# Reading a minibinder interface on dihydrofolate reductase

The surface covered by this binder is a patchwork of helix, strand and loop, where methionine, leucine and tyrosine side chains lie among exposed backbone groups. It belongs to dihydrofolate reductase from an unclassified member of the Schitoviridae, and the sequence shown may be one domain of the protein.

Target sequence: MHNYEKVLTALKSDNPTVTWYNHELSELFGLTKEQVHSSIRLLRRKGYTIDMCRLGGGKVSYKLRTKPMIVNAIVAAGNQGQIGFMGNLPWHDPKDLNWFKSLTMDCVCIAGHNTYMTLPTLSGRMVLEDNTDMSPEDYLASLGITEVWIIGGAKTYARYAHLIDRWHIGKIDYSGDADTFFDFNLIGKPKR

The starting minibinder has 64 residues and three helices: MTLIEAYELIDNDPEFIKKKKEYRDAKKKYADDTPENIAKIKKHLKNPSTLPKELLEKYLSMSQ

Predicted structure:
Amino acid sequence: MHNYEKVLTALKSDNPTVTWYNHELSELFGLTKEQVHSSIRLLRRKGYTIDMCRLGGGKVSYKLRTKPMIVNAIVAAGNQGQIGFMGNLPWHDPKDLNWFKSLTMDCVCIAGHNTYMTLPTLSGRMVLEDNTDMSPEDYLASLGITEVWIIGGAKTYARYAHLIDRWHIGKIDYSGDADTFFDFNLIGKPKR
Amino acid sequence: MTLIEAYELIDNDPEFIKKKKEYRDAKKKYADDTPENIAKIKKHLKNPSTLPKELLEKYLSMSQ
């Protein structure tokens, strides 16, 4: 188990009042203070937000930041749940594109790899690729924001379903070919 | 550097812009729905690009 993974395990306290001092992390895992600091730097590079407080006398505290966040999902689906065909939308519908834009303007969006690679530049929005090496909970917590939009595809909706607060479903009158489908059972999943 | 700041840099990276264009053009190249083209697109979709992760690592390693 890598040093940064040990430090991360300690920082993932569910109790928001828990604060970890550098000497406690050092003692708990048999690390030098420099190895603790290197682990914190590496966690920050991996996308974790870690608050640091200098307390005097070389004493430093660390806390993994978690913020209340609203997680939205937006999906346009055909009559049988169609959402994709050959890596593209199966349809062209300007009303759908306008609806999508109106809801996501000025927001941070998360897309699975195929969606991320095929999207044109979306002015006024910031699109991030989903990080499948992290749990959905950890990835969202790493963003340090209060609102996020899951924009597809099918595997990404499924990955985040238990965290989604609001589903925005656009119905498209389409019954043609597709190779990718939305699972409507995801909408009722319990949160947390 | 925050993750969002890193993705802003990725969006403007010339190599990434070129890769996305190649990715979209490959899908258009096979758009005529022959069995051979469908198989090529499915194979392409199974082999994801590593460039976004490589650029992310590059930009996150830079000091603020």
């Amino acid at each position: 188990m890598h040093n940064y993974e040990k430090v991360l395990t300690a920082l993932k306290s569910d109790n928001p009042t828990v604060t970890w001092y550098n000497h406690e992390l050092s003692e708990l895992f048999g690390l030098t203070k420099e190895q603790v600091h290197s682990s914190i730097r590496l966690l920050r590079r991996k996308g974790y937000t870690i608050d640091m407080c200098r307390l005097g006398g070389g004493k430093v505290s660390y806390k993994l930041r978690t913020k209340p966040m609203i997680v939205n999902a937006i999906v346009a689906a055909g009559n049988q749940g169609q959402i994709g065909f050959m890596g593209n939308l199966p349809w062209h519908d300007p009303k759908d594109l306008n609806w999508f834009k109106s809801l996501t303007m000025d927001c941070v969006c998360i897309a699975g790899h195929n969606t991320y690679m095929t999207l044109p530049t979306l002015s006024g929005r910031m699109v991030l690729e989903d990080n499948t090496d992290m749990s959905p909970e950890d990835y969202l917590a790493s963003l340090g924001i209060t609102e996020v939009w899951i924009i597809g595809g099918a595997k990404t909706y499924a990955r985040y379903a238990h965290l989604i607060d609001r589903w925005h479903i656009g119905k498209i009158d389409y019954s043609g070919d597709a190779d990718t489908f939305f699972d409507f059972n995801l909408i009722g999943k319990p949160k947390r | 550097m925050t993750l969002i700041e890193a993705y802003e840099l990725i969006d403007n990276d010339p190599e990434f812009i070129k890769k996305k264009k190649e990715y979209r053009d490959a899908k258009k190249k096979y758009a005529d729905d022959t069995p051979e083209n469908i198989a090529k697109i499915k194979k392409h979709l199974k082999n994801p690009s590593t460039l976004p992760k490589e650029l992310l690592e590059k930009y996150l390693s830079m000091s603020q």

Nothing here is measured, as both structures and outcomes are computed predictions. Each trial makes one or more mutations in the baseline, meaning the best binder so far, and is judged against it.

## Helices 2 and 3 beside the target's H113 to P120 stretch

Which is predicted to bind more tightly, the S49->Y variant or the starting design? The starting design, by a wide margin. S49, in binder helix 3, forms a backbone hydrogen bond with target H113. With tyrosine there, the binder has no reliable placement on the target. Tyrosine has the same backbone groups as serine, so the likelier trouble is a large ring at a point of close approach.

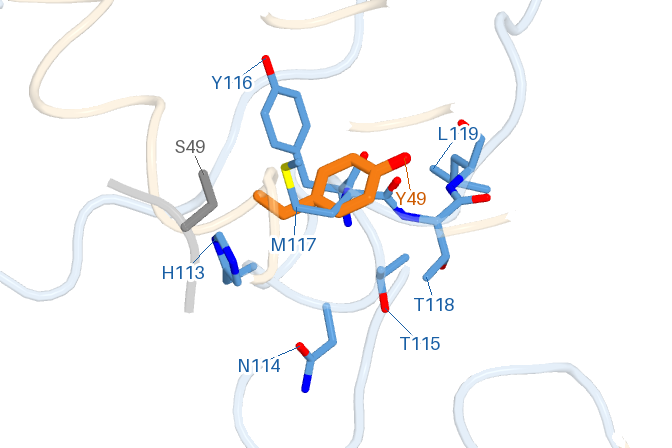
S49->Y is overlaid on the starting pose near target H113 and N114, with the old side chain gray, the new one orange and target residues blue. Here and below, any dashes link polar atoms that lie close in one sampled model; only those that persist from model to model count as bonds in the text.

Is P52->F an upgrade? No, it is a large predicted downgrade. P52, also in helix 3, rests against target Y116 and M117, and the variant cannot be docked with confidence. Phenylalanine offers more nonpolar surface, but this spot may only have room for something as compact as proline.

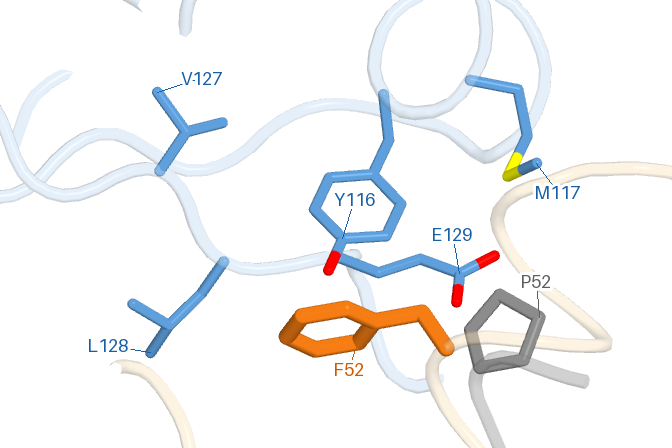
P52->F is overlaid on the starting pose beside target Y116 and M117.

What happens to binding when R24->Y is introduced? Predicted binding falls sharply. R24, in helix 2, only grazes target T118, L119 and P120, yet the tyrosine variant has no dependable pose. Such light contacts do not explain so large a loss, although a rigid ring may fit less easily than a flexible arginine.

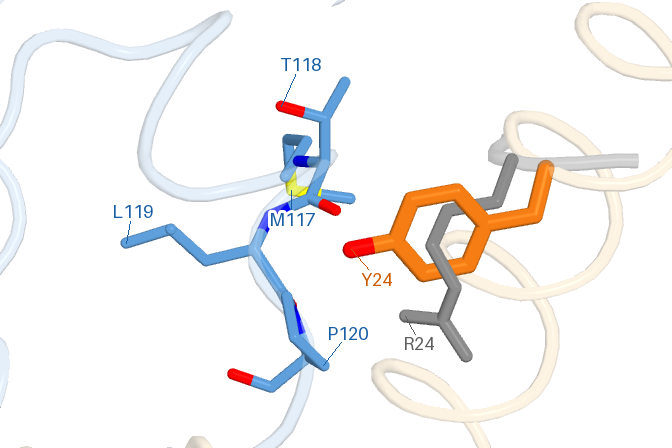
R24->Y is overlaid on the starting pose near target T118, L119 and P120.

## The target's M126 to E129 strand and M86 loop

Is the combination D11->N, A31->R, D33->E and P48->L harmful or helpful to the complex? Helpful, according to the prediction. In helix 1, D11 only brushes target Y116 and M126, whereas N11 hydrogen bonds to target Y116 and the backbone of V127. An amide can donate hydrogen bonds as well as accept them, which plausibly suits a strand edge better than a carboxylate does.

In the binder's loop, R31 gains packing against target M86, while E33 gives up the aspartate's faint contacts. In helix 3, L48 trades proline's packing on target H113 for a light touch on M117. Binder K27 gains a hydrogen bond to target N114, and binder K53 loses its salt bridge to target D133. No single mutation can take the credit, and all four enter the baseline.

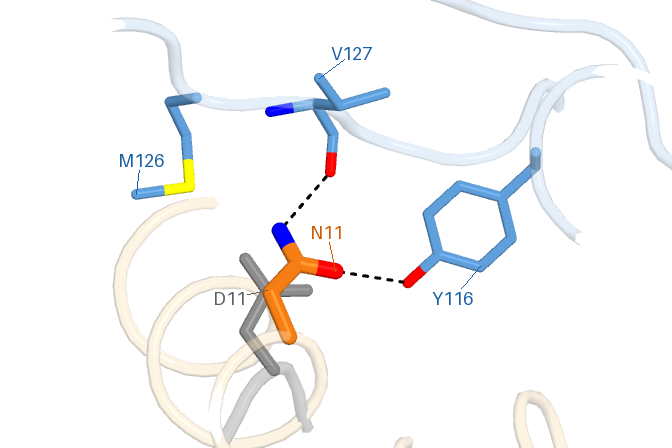
D11->N is shown with target Y116, M126 and V127.

If I4->H, Y23->L, K27->R and K28->R were adopted, would they be worth keeping? No, modelled binding declines steeply, and no trustworthy pose remains. In the baseline, binder Y23 lies against target M117 and T118, and both it and binder K27 hydrogen bond to target N114. Binder I4 skims a nonpolar patch, and K28 has no lasting contact. Removing the tyrosine ring and hydroxyl is one plausible cost, but the four effects cannot be separated.

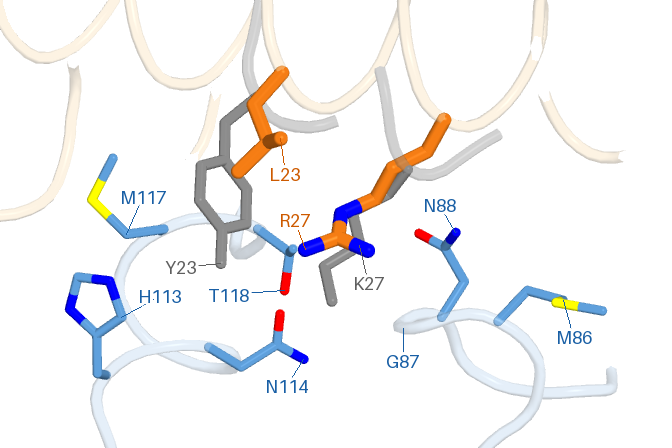
K27->R and Y23->L are overlaid on the baseline pose near target N114, M117 and T118.

Does E8->F make the binder stick better? No, predicted binding stays roughly where it was. Glutamate and phenylalanine both lean on target M126 from helix 1, and binder R31 picks up a contact with target F85. The ring apparently adds little to the packing that glutamate already supplies, and the baseline keeps E8.

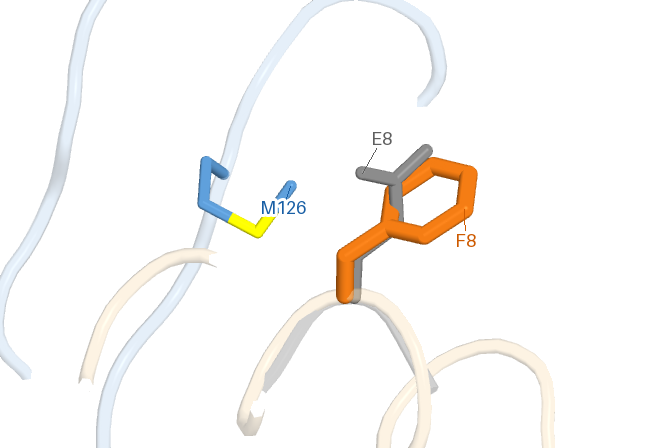
E8->F is shown beside target M126.

Between the baseline and a variant with Y7->F, F16->L, K20->N and L48->M, which is expected to hold the target more tightly? The baseline, by far. Binder Y7 lies across target Y116, L128 and E129, while binder F16 covers target Y116 and M117. Binder K20 hydrogen bonds to the backbone of target Y116 and L119, and binder L48 just reaches target M117. The variant has no convincing placement, perhaps because three of the side chains around target Y116 change at once.

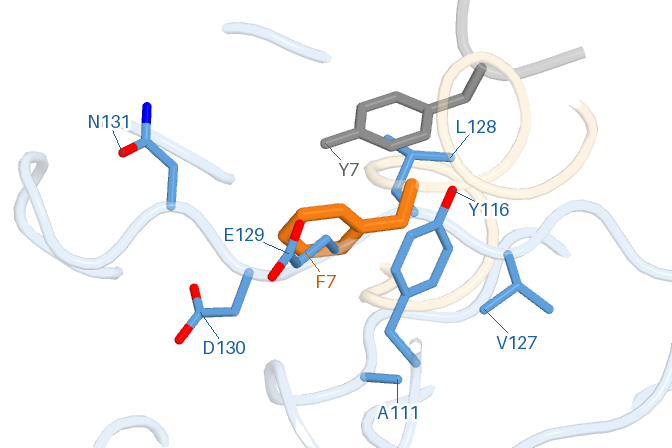
Y7->F is overlaid on the baseline pose with target Y116, L128 and E129.

Do K27->R, R31->P, L48->P and M62->Q amount to an upgrade? No, they are a predicted downgrade. R27 keeps the hydrogen bond to target N114, and P31 still meets target M86. P48 loses the light touch on target M117, and position 62 stays out of contact. Binder S49 also loses its hydrogen bond to target H113, and binder D32 comes near the like-charged target D179. These costs may outweigh a new hydrogen bond from binder E33 to target N114 and the restored salt bridge from binder K53 to target D133.

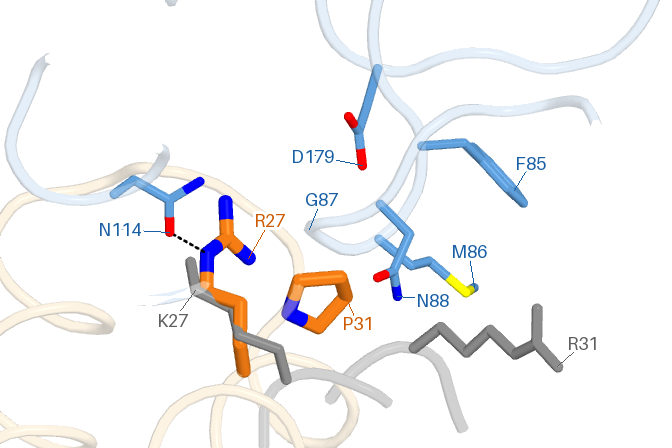
K27->R and R31->P are shown with target M86, N114 and D179.

## The backbone at target Y116 and L119, and the patch around L128

How does binding respond to N11->A, K20->E, P52->K and S63->A together? It is predicted to drop greatly, leaving no reliable pose. Alanine cannot form the side-chain hydrogen bonds of binder N11, and glutamate reverses the charge at position 20. Lysine puts a charge where binder P52 meets target Y116 and M117, while binder S63 has no steady contact to lose. Any of the first three could account for the drop.

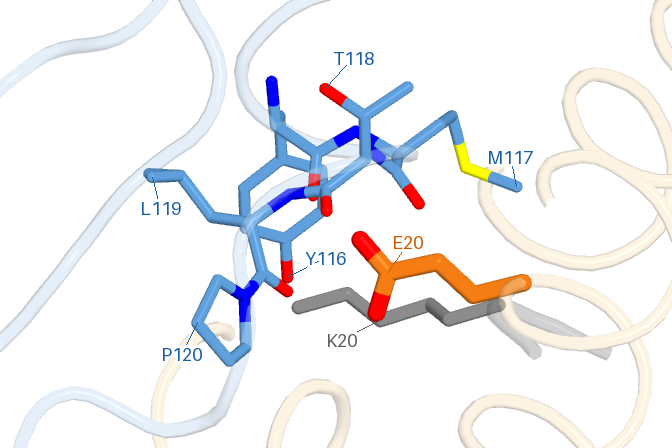
K20->E is overlaid on the baseline pose near target Y116, M117 and L119.

Is K20->T alone helpful or harmful? Very harmful in the prediction, with no settled binding position. From helix 2, K20 lays its carbon chain against target M117 and hydrogen bonds to the backbone of target Y116 and L119. Backbone carbonyl oxygens are good partners for a positively charged amine. Threonine is uncharged and probably too short to reach them.

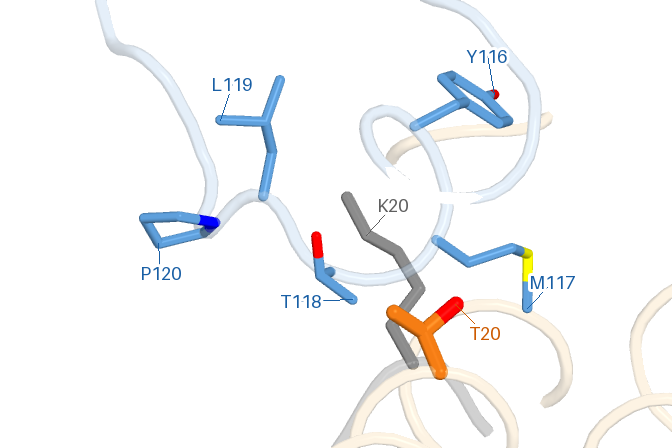
K20->T is overlaid on the baseline pose beside target Y116 through P120.

Would I4->E be worth keeping for the sake of binding? No, expected binding declines severely, and the pose becomes uncertain. I4, in helix 1, lightly touches target V108, M126, L128, L143 and I145, all of them nonpolar. A carboxylate there would probably shed water without finding a partner, so even a loose contact can restrict the chemistry a position accepts.

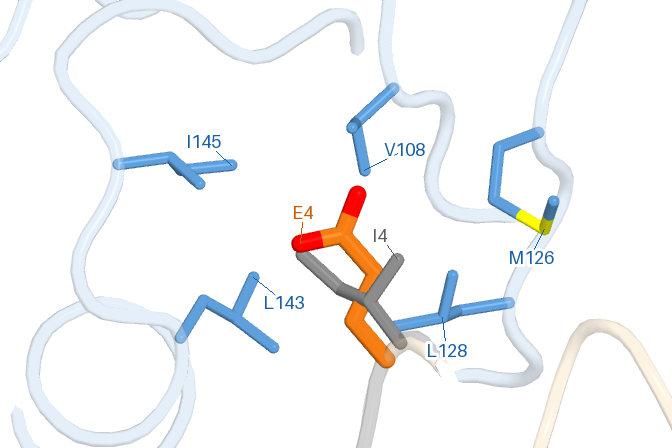
I4->E is overlaid on the baseline pose among target V108, M126, L128, L143 and I145.

Do K20->I, K28->Y, L48->A and P52->A improve the binder's grip? No, they make computed binding much worse, and no credible pose emerges. Isoleucine has no amine to offer the target backbone. The alanines trim side chains near target M117, and the tyrosine replaces a lysine with no lasting contact. The result agrees with the threonine trial at position 20, though it does not isolate that position.

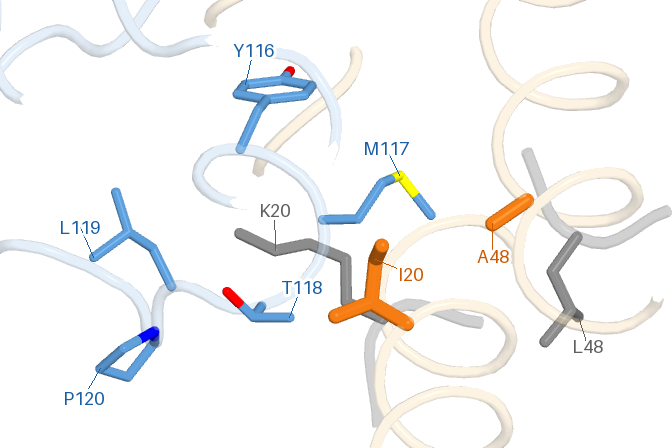
K20->I and L48->A are overlaid on the baseline pose near target Y116, M117 and L119.

Set the L3->Y variant beside the baseline: which binds more tightly in the model? Neither, as they look equivalent. L3, early in helix 1, sits against target L128, Y139 and L143. Tyrosine keeps target Y139 but exchanges the other two for M134 and S142, while binder I4 takes up target L143 and binder K27 gains contacts with target G87 and N88. The rearrangement seems to be an even trade, and L3 stays.

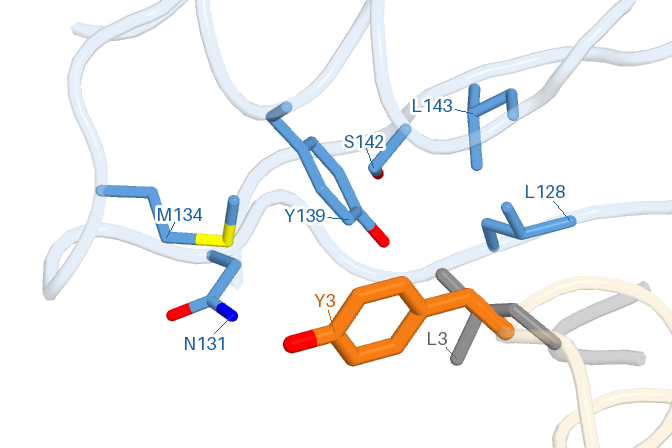
L3->Y is shown with target L128, M134, Y139, S142 and L143.

Is K20->N an upgrade on its own? No, it is a major predicted downgrade, without a dependable pose. Asparagine can donate hydrogen bonds, but it is neutral and shorter than lysine. Together with the threonine result, this suggests that bridging the backbone of target Y116 and L119 takes reach, positive charge or both.

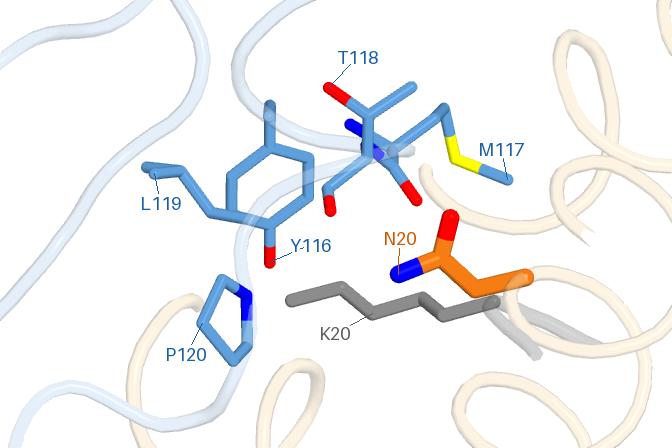
K20->N is overlaid on the baseline pose near target Y116 and L119.

## Along binder helices 1 and 2

What becomes of binding with M1->W, E8->Y, N11->E and R31->D? It decreases sharply in the prediction, and the binder cannot be placed reliably. Binder M1 has no steady contact, and position 8 has already tolerated a ring beside target M126. Suspicion therefore falls on the two new acids, though neither is tested alone. E11 lacks the amide that bonds to target Y116 and V127, and D31 replaces the arginine resting on target M86.

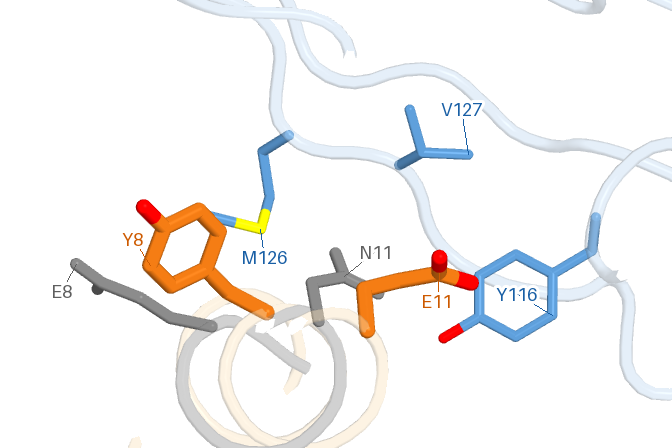
N11->E and E8->Y are overlaid on the baseline pose with target Y116, M126 and V127.

Does K27->L harm or help the complex? It is predicted to help. Lysine in this helix 2 position hydrogen bonds to target N114, whereas leucine only grazes target M86, G87, N88 and T118. Binder Y23 also loses its bond to target N114, and binder F16 and R31 lose their packing on target M117 and M86, respectively. In return, binder L45 and L48 settle against target M117. The gain may come from this closer fit of helix 3 more than from the new leucine's own contacts. L27 joins the baseline.

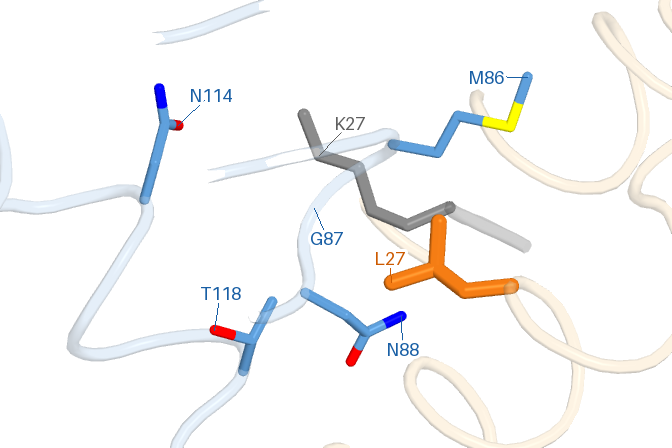
K27->L is shown with target M86, G87, N88, N114 and T118.

If Y7->R, I10->N, N11->R and Y23->G were made together, would they earn a place? No, modelled binding declines greatly, with no convincing pose. The set removes the ring of binder Y7 from target Y116, L128 and E129, and that of binder Y23 from target M117 and T118. It also replaces the hydrogen-bonding amide of binder N11 and the light touch of I10 on target Y116. Glycine may loosen helix 2 as well, so several causes are possible.

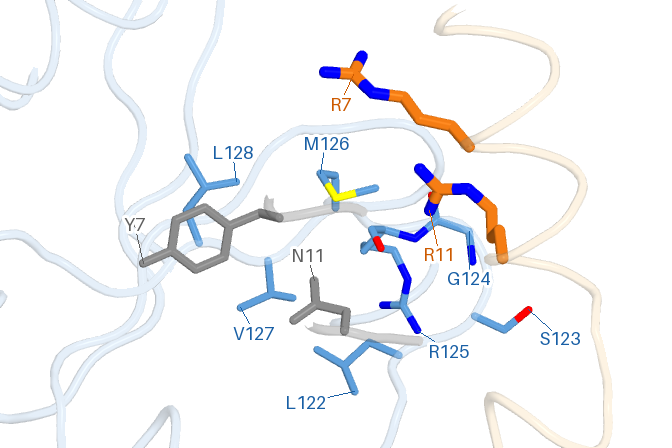
Y7->R and N11->R are overlaid on the baseline pose near target R125, M126, V127 and L128.

Does K18->Q make the binder hold the target better? No, predicted binding is worse, so K18 stays. Neither side chain makes steady contact with the target from this helix 2 position, and the only change in contacts is that binder R31 regains its packing on target M86. The contacts do not explain this result.

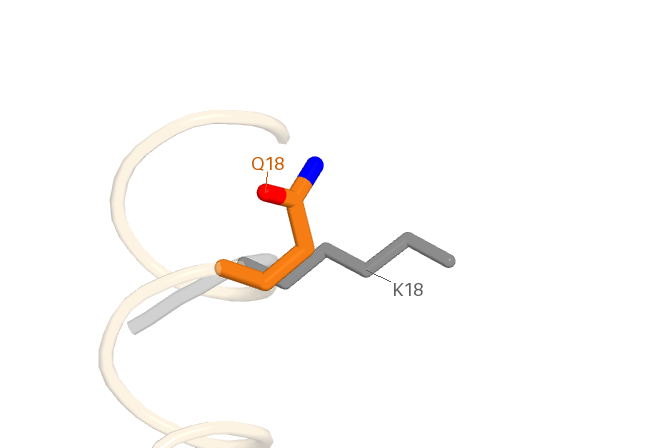
K18->Q is shown with the earlier binder laid onto the new pose and no target residue close enough to draw.

## The interface as a whole

The best design carries D11->N, K27->L, A31->R, D33->E and P48->L. It is predicted to bind far better than the starting design, and its interface is modelled with confidence.

Final sequence: MTLIEAYELINNDPEFIKKKKEYRDALKKYRDETPENIAKIKKHLKNLSTLPKELLEKYLSMSQ

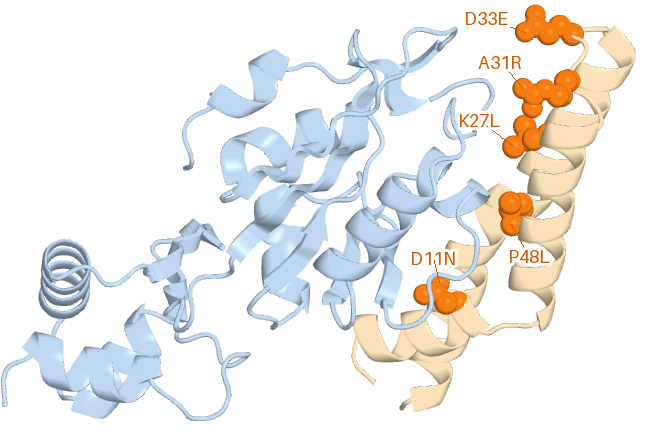
The final complex is shown with the target pale blue, the binder pale orange and the side chains that differ from the start as orange spheres.

The predictions favor a binder that surrounds target Y116 and M117. Binder Y7 and F16 bring aromatic rings to the tyrosine, binder Y23, L45 and L48 pack around the methionine, and a compact P52 touches both. Polar contacts aim largely at the target backbone. Binder position 20 calls for a long, positive lysine to reach target Y116 and L119. Position 11 appears to suit an amide facing target Y116 and V127, although that evidence comes only from combined mutations.

Toward the edges, the predictions favor a nonpolar residue at binder position 4, leucine over lysine at 27, and keeping K18 and R24, the latter now hydrogen bonded to the backbone of target L119. Binder positions 3 and 8 accept an aromatic ring without clear benefit. The changes to avoid are bulky rings at 24, 49 and 52, an acid at 4, and a shorter, neutral side chain at 20.